Target, penicillinase repressor from Bacteria (possibly one domain of it): MPQLKESELEVLRILWEQGPQKPAEIQEQFAWIIENGTLRSVLRGLVESGHATREKQGKAYFYRASASKRNMLSKMFRRMADVFTGGSPAELITQLVQAEKLSPDEIEQLRQIAQDEPKRPKKKQRK
Starting binder, a nanobody of 122 residues: QVQLQESGGGLVQAGGSLRLSCAAAGRPENIVLVGWFRQAPGKEREFVGTMIRSGDSTYYADSVKGRFIISRDNAKNTVYLQMNSLKPEDTAVYYCAALALFKKYGILEIYWGQGTQVTVSS

Penicillinase repressor is a DNA-binding protein that keeps bacterial penicillin-resistance genes switched off. Residues are numbered sequentially along each chain as shown, so the nanobody numbers don't follow an antibody scheme. The structures and the binding effects on this page all come from computation; nobody has measured them.

The site combines greasy helix faces with charged and polar edges. In the starting model, the binder's CDR3 does most of the work. Its Leu99, Ile107, Leu108 and Ile110 lie against a hydrophobic surface that includes the target's Leu9, Trp16, Met76, Met80, Val83 and Phe84. Tyr105 sits among Glu6, Leu9, Glu10 and Arg13 of the target, with Lys104 paired to Glu10 beside it. CDR1 and CDR2 cover a second patch around the target's Gln95, Gln98, Ala99 and Lys101. The starting design is the first incumbent.

The first mutant is Leu33→Ile, in CDR1. Leu33 rests on the target's Phe84 and Gln95. No clear change in binding is predicted, so the incumbent keeps Leu33. Ile33 touches the same two residues, while Ser54 elsewhere loses a hydrogen bond to the backbone of Ala99. The two side chains are equally large and equally greasy, which probably explains the near tie.

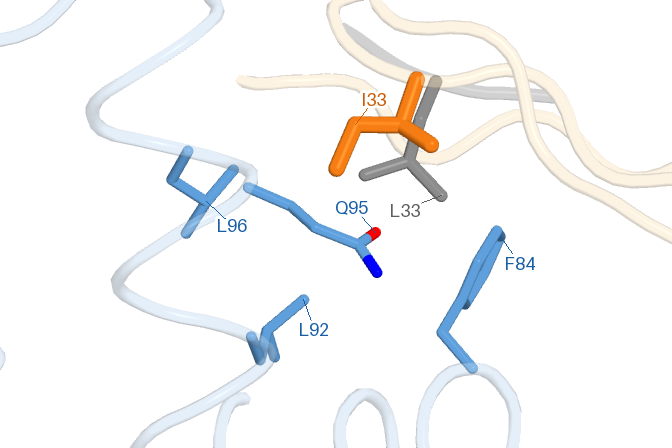
Leu33→Ile beside the target's Phe84, Leu92, Gln95 and Leu96, with the old side chain in gray, the new one in orange and the target's residues in blue. Here and below, any dashes link polar atoms that lie close in one sampled model; the text goes by what most predictions agree on, which may be fewer bonds.

The next mutant is Tyr105→Leu, in CDR3. Tyr105 contacts the target's Glu6, Leu9, Glu10 and Arg13, hydrogen-bonds to Glu10, and makes a backbone hydrogen bond to Lys69. The mutation is predicted to impair binding, and Tyr105 stays. The model of the mutant is too uncertain for its new contacts to be read. A likely factor is that leucine cannot form the side-chain hydrogen bond that tyrosine offers in this charged, partly greasy spot.

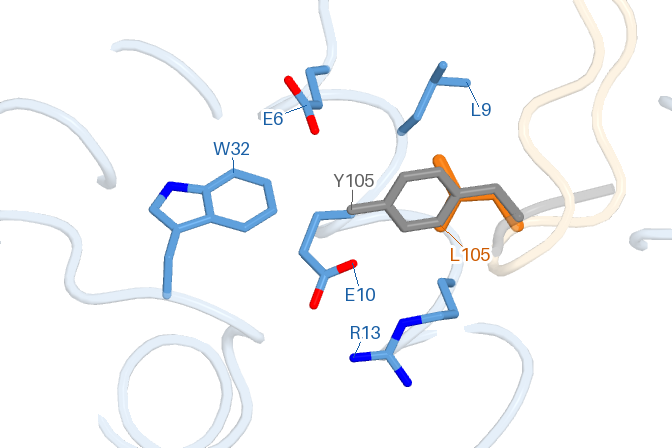
Tyr105→Leu near the target's Glu6, Leu9, Glu10, Arg13 and Trp32.

In CDR2, Ser57→Tyr replaces a small polar residue that only brushes the target's Gln98. The mutant is predicted to improve binding and becomes the incumbent. Tyr57 hydrogen-bonds to Glu91 and lies against Glu91, Thr94, Gln95 and Gln98. Nearby, Phe47 gains contact with Thr85 and Thr50 a hydrogen bond to Gln95, while Val32 loses Ala99 and Ser54 loses its hydrogen bonds to the backbone of Gln98 and Ala99. The larger aromatic side chain probably gains more surface than these losses cost.

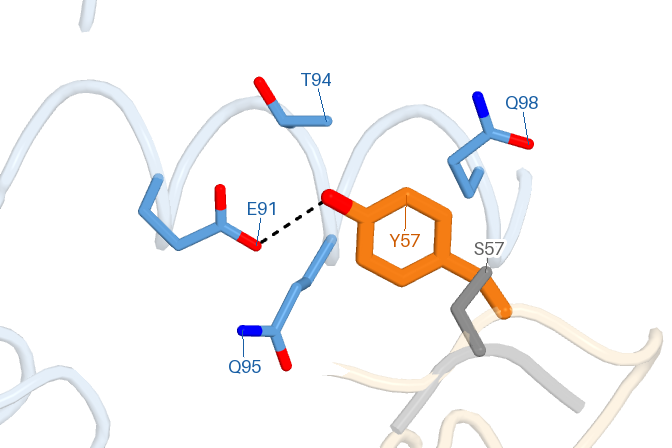
Ser57→Tyr next to the target's Glu91, Thr94, Gln95 and Gln98.

Ile107→Val trims a hydrophobic CDR3 residue that touches the target's Leu9, Met72 and Met76. Binding is predicted to stay about the same, and the incumbent retains Ile107. Val107 still reaches Leu9 and Met76 but not Met72, and Lys103 loses its contact with the target's Lys101. Valine is only slightly smaller and just as nonpolar, so the greasy contact probably survives in large part.

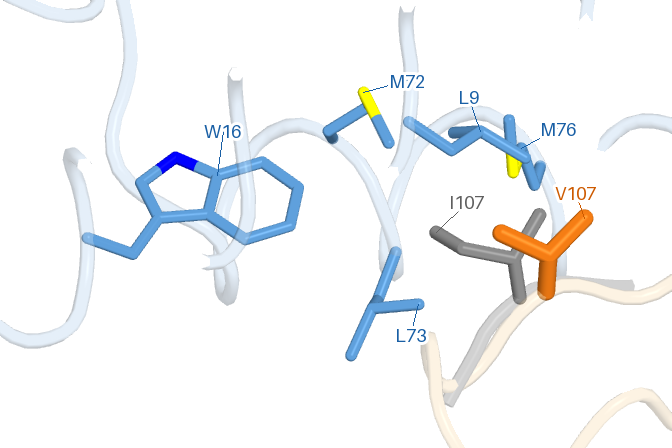
Ile107→Val among the target's Leu9, Trp16, Met72, Leu73 and Met76.

Tyr57→Gln tests the CDR2 tyrosine, which hydrogen-bonds to Glu91 and covers Glu91, Thr94, Gln95 and Gln98 on the target. The mutation is predicted to impair binding; Tyr57 is kept. No trustworthy placement emerges for the mutant, so its contacts remain unknown. Glutamine is polar but smaller and not aromatic, and probably cannot replace the broad surface of tyrosine.

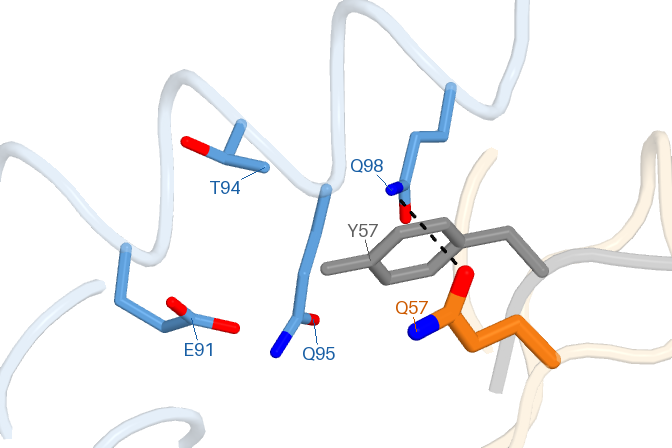
Tyr57→Gln facing the target's Glu91, Thr94, Gln95 and Gln98.

Leu33→Ile + Lys104→Arg changes CDR1 and CDR3 together. Leu33 touches the target's Phe84 and Gln95; Lys104 forms a salt bridge with Glu10, although its positive charge also lies close to that of Arg13. This double mutant is predicted to improve binding, and both mutations are carried forward. Ile33 now also reaches Leu96. Arg104 keeps the salt bridge and adds contact with Arg13, despite the like charges. Leu33→Ile alone made no clear difference on the starting design, which hints that Arg104 contributes more, but Lys104→Arg is not tested by itself.

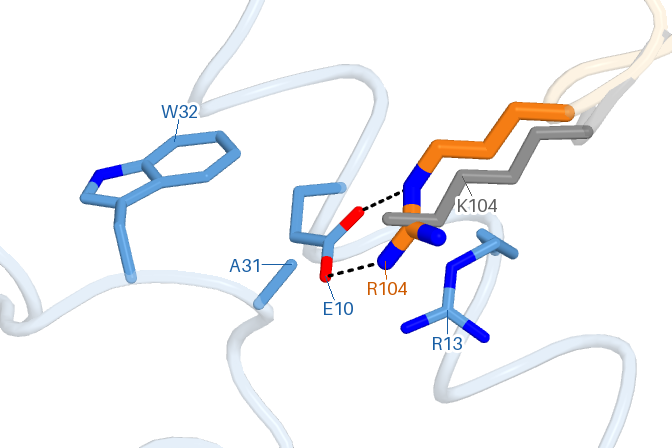
Lys104→Arg near the target's Glu10, Arg13, Ala31 and Trp32.

Leu108→Ile alters a CDR3 residue seated on the target's Met76, Phe77 and Met80. It is predicted to impair binding, leaving Leu108 in the incumbent. Ile108 touches only Met80, although Tyr111 gains contact with Gln3. The two side chains are the same size but branch differently, and the lost hydrophobic contacts are the likely cost.

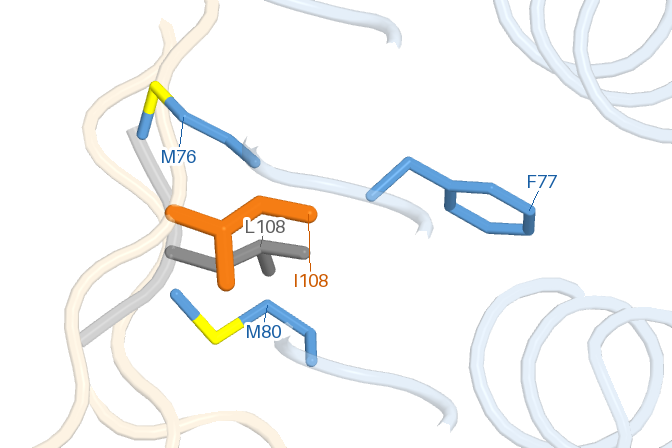
Leu108→Ile against the target's Met76, Phe77 and Met80.

Leu101→Tyr changes a CDR3 residue whose only contact is the target's Leu102. An improvement in binding is predicted, and Tyr101 joins the incumbent. It touches Lys101 and Leu102 and hydrogen-bonds to Glu106. Tyr111 also gains contact with Gln3, while Lys103 loses a hydrogen bond to the backbone of Lys101. Tyrosine probably suits this edge because it combines an aromatic surface with a polar group.

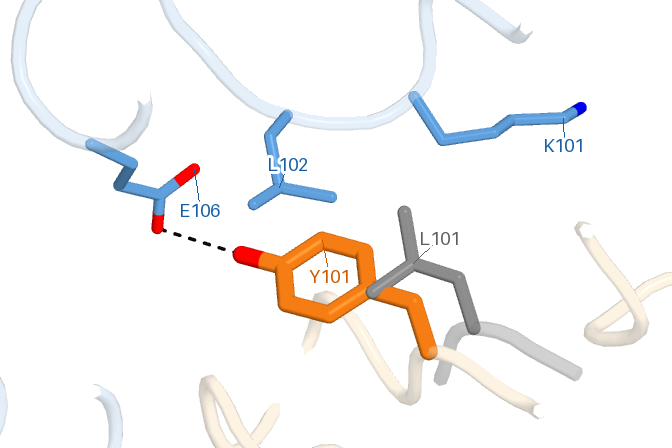
Leu101→Tyr beside the target's Lys101, Leu102 and Glu106.

Tyr57→Gln is now made on the incumbent that carries Ile33, Tyr101 and Arg104. Tyr57 has the same contacts as before: a hydrogen bond to Glu91, and packing against Glu91, Thr94, Gln95 and Gln98. On this background too, the mutation is predicted to impair binding, and Tyr57 remains. This time the contacts can be read, and Gln57 only grazes Gln98. Tyr59 shifts from Glu91 to Gln95 and Gln98, Ser54 gains a hydrogen bond to the backbone of Gln98, and Ala97 loses Phe84. These gains apparently don't make up for the lost tyrosine surface.

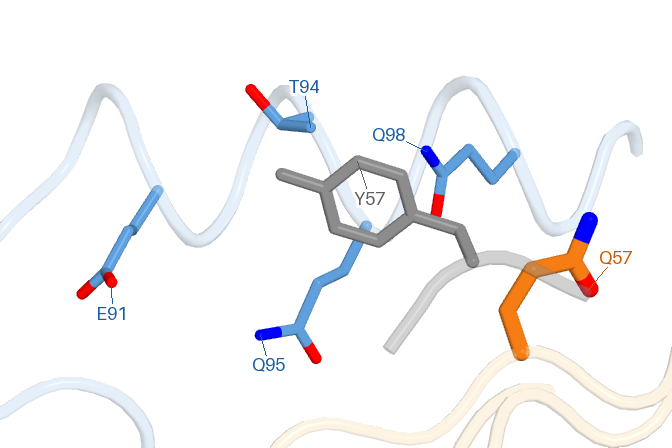
Tyr57→Gln on the later background, with the target's Glu91, Thr94, Gln95 and Gln98.

Arg27→His sits in CDR1, where Arg27 has no steady contact with the target. No clear change in binding is predicted, and Arg27 stays. His27 has no steady contact either, which fits a position with little influence on this interface.

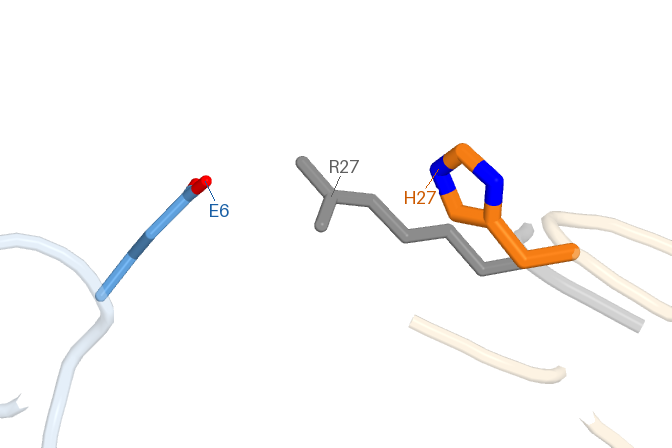
Arg27→His, with the target's Glu6 nearby.

Tyr57→Ile + Ala97→Pro + Tyr101→His touches CDR2 and two places in CDR3. Tyr57 has its usual contacts around Glu91 and Gln98, Ala97 touches Phe84, and Tyr101 lies on Lys101 and Leu102 with a hydrogen bond to Glu106. The triple mutant is predicted to bind about as well as the incumbent, and none of its mutations is adopted. Ile57 keeps only Gln98. Pro97 adds Val83 to Phe84, and His101 keeps Leu102 and the hydrogen bond to Glu106. Gains at one position may offset losses at another, but the three effects can't be separated.

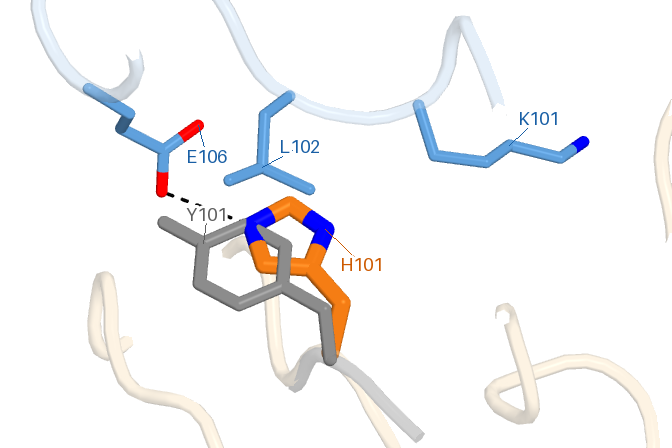
Tyr101→His near the target's Lys101, Leu102 and Glu106.

Leu108→Phe enlarges the CDR3 residue that rests here on the target's Leu73 and Met80. The mutant is predicted to improve binding and becomes the incumbent. Phe108 touches Leu73, Met76, Met80, Leu96, Leu102 and Leu110. Around it, Tyr105 gains a backbone hydrogen bond to Lys69, Ile110 gains Met76, and Ile107 trades Met76 for Trp16. A larger aromatic group probably fills this greasy surface more fully.

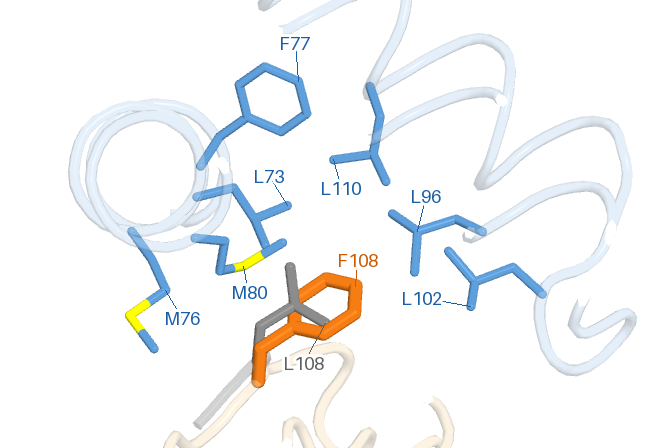
Leu108→Phe among the target's Leu73, Met76, Phe77, Met80, Leu96, Leu102 and Leu110.

Ser54→Asn + Ile107→Val + Glu109→Gln combines one CDR2 mutation with two in CDR3. Ser54 has only marginal contact with Gln98, Ala99 and Lys101; Ile107 touches Leu9 and Trp16; Glu109 touches Gln3. Together the mutations are predicted to improve binding, and all three are carried forward. Asn54 still makes only marginal contact, and Val107 keeps both of its partners. Gln109 adds Leu4 and a hydrogen bond to that residue's backbone. This makes Gln109 the most visible gain, but no mutant isolates it.

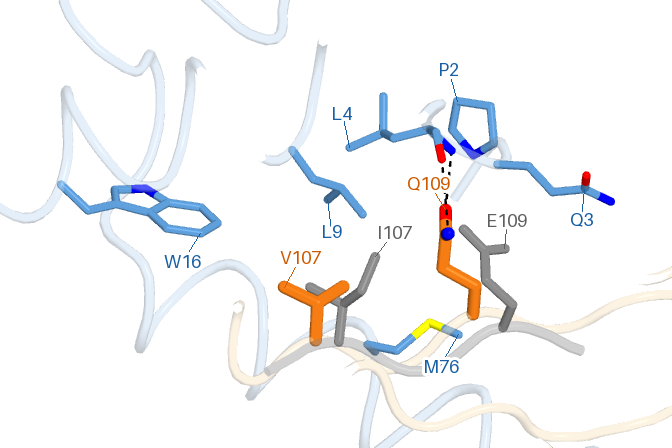
Ile107→Val and Glu109→Gln near the target's Pro2, Gln3, Leu4, Leu9, Trp16 and Met76.

Val32→Ile + Arg104→Tyr pairs a CDR1 mutation with one in CDR3. Val32 touches the target's Lys101, while Arg104 bridges to Glu10 and lies against Arg13. Predicted binding is essentially unchanged, so Val32 and Arg104 stay. Ile32 still touches Lys101. Tyr104 loses the salt bridge but keeps Arg13, without placing a second positive charge beside it. That relief may offset the lost bridge, though the pair can't be divided.

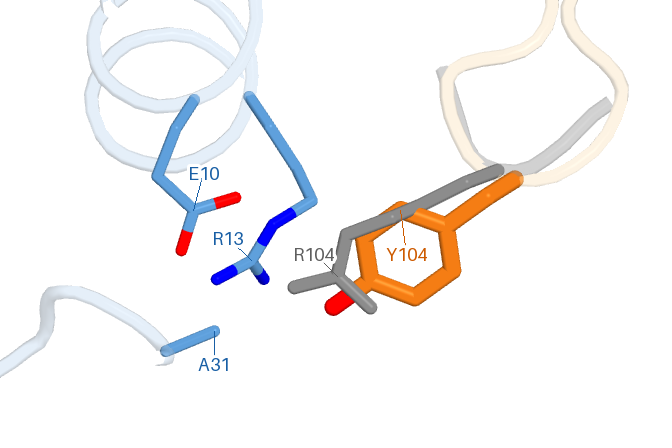
Arg104→Tyr beside the target's Glu10, Arg13 and Ala31.

Gln109→Tyr replaces the CDR3 residue that touches the target's Gln3 and Leu4 and hydrogen-bonds to the backbone of Leu4. The mutation is predicted to impair binding, and Gln109 is kept. Tyr109 retains Gln3 and the hydrogen bond but loses its packing on Leu4. Val107 loses Trp16 and Phe47 loses Thr85, while Tyr111 gains a hydrogen bond to Gln3. The bulkier side chain may fit less comfortably here.

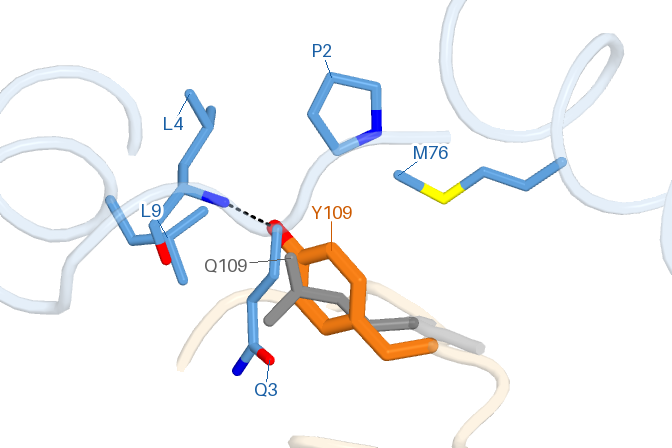
Gln109→Tyr near the target's Pro2, Gln3, Leu4, Leu9 and Met76.

The best design overall is therefore the incumbent with Ile33, Asn54, Tyr57, Tyr101, Arg104, Val107, Phe108 and Gln109, and it is predicted to bind far better than the starting nanobody.

Final design: QVQLQESGGGLVQAGGSLRLSCAAAGRPENIVIVGWFRQAPGKEREFVGTMIRNGDYTYYADSVKGRFIISRDNAKNTVYLQMNSLKPEDTAVYYCAALAYFKRYGVFQIYWGQGTQVTVSS

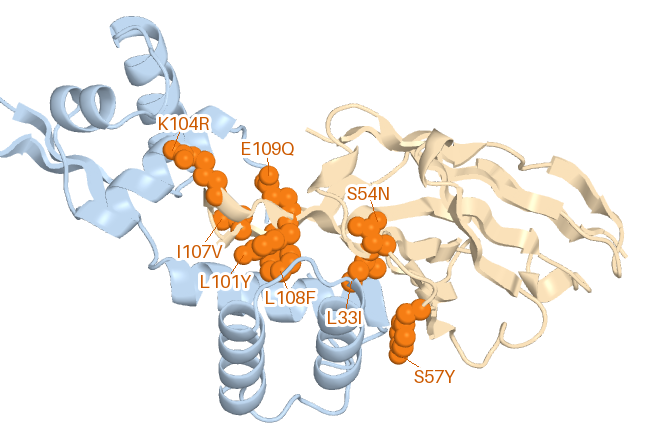
The whole final complex, with the target in pale blue, the binder in pale orange and the side chains that differ from the starting design as orange spheres.

For this target, the predictions favor a CDR3 with a greasy center and polar, aromatic flanks. At 108, they favor a large hydrophobic side chain: Phe over Leu, and Leu over Ile. Position 107 needs something nonpolar, and Ile and Val look interchangeable when compared directly. Tyr105 is worth keeping beside Glu6, Leu9, Glu10 and Arg13, since Leu is predicted to be worse.

Tyr is also favored at 57, near Glu91 and Gln98, and at 101, near Leu102 and Glu106. Gln at 57 is best avoided, having been predicted to impair binding on two backgrounds. Ile57 and His101 appear only together in a triple mutant with no clear change, so neither is ruled out.

The advice is softer elsewhere. Arg104 can pair with Glu10, but its benefit arrives alongside Ile33, and Tyr104 appears tolerable alongside Ile32. Gln109 suits the edge at Gln3 and Leu4, though its benefit arrives with two other mutations; Tyr there is predicted to be worse. Leu and Ile look equivalent at 33, and Arg and His at 27. The predictions give little reason to expect much from Asn54, whose contact is marginal and whose effect is never isolated.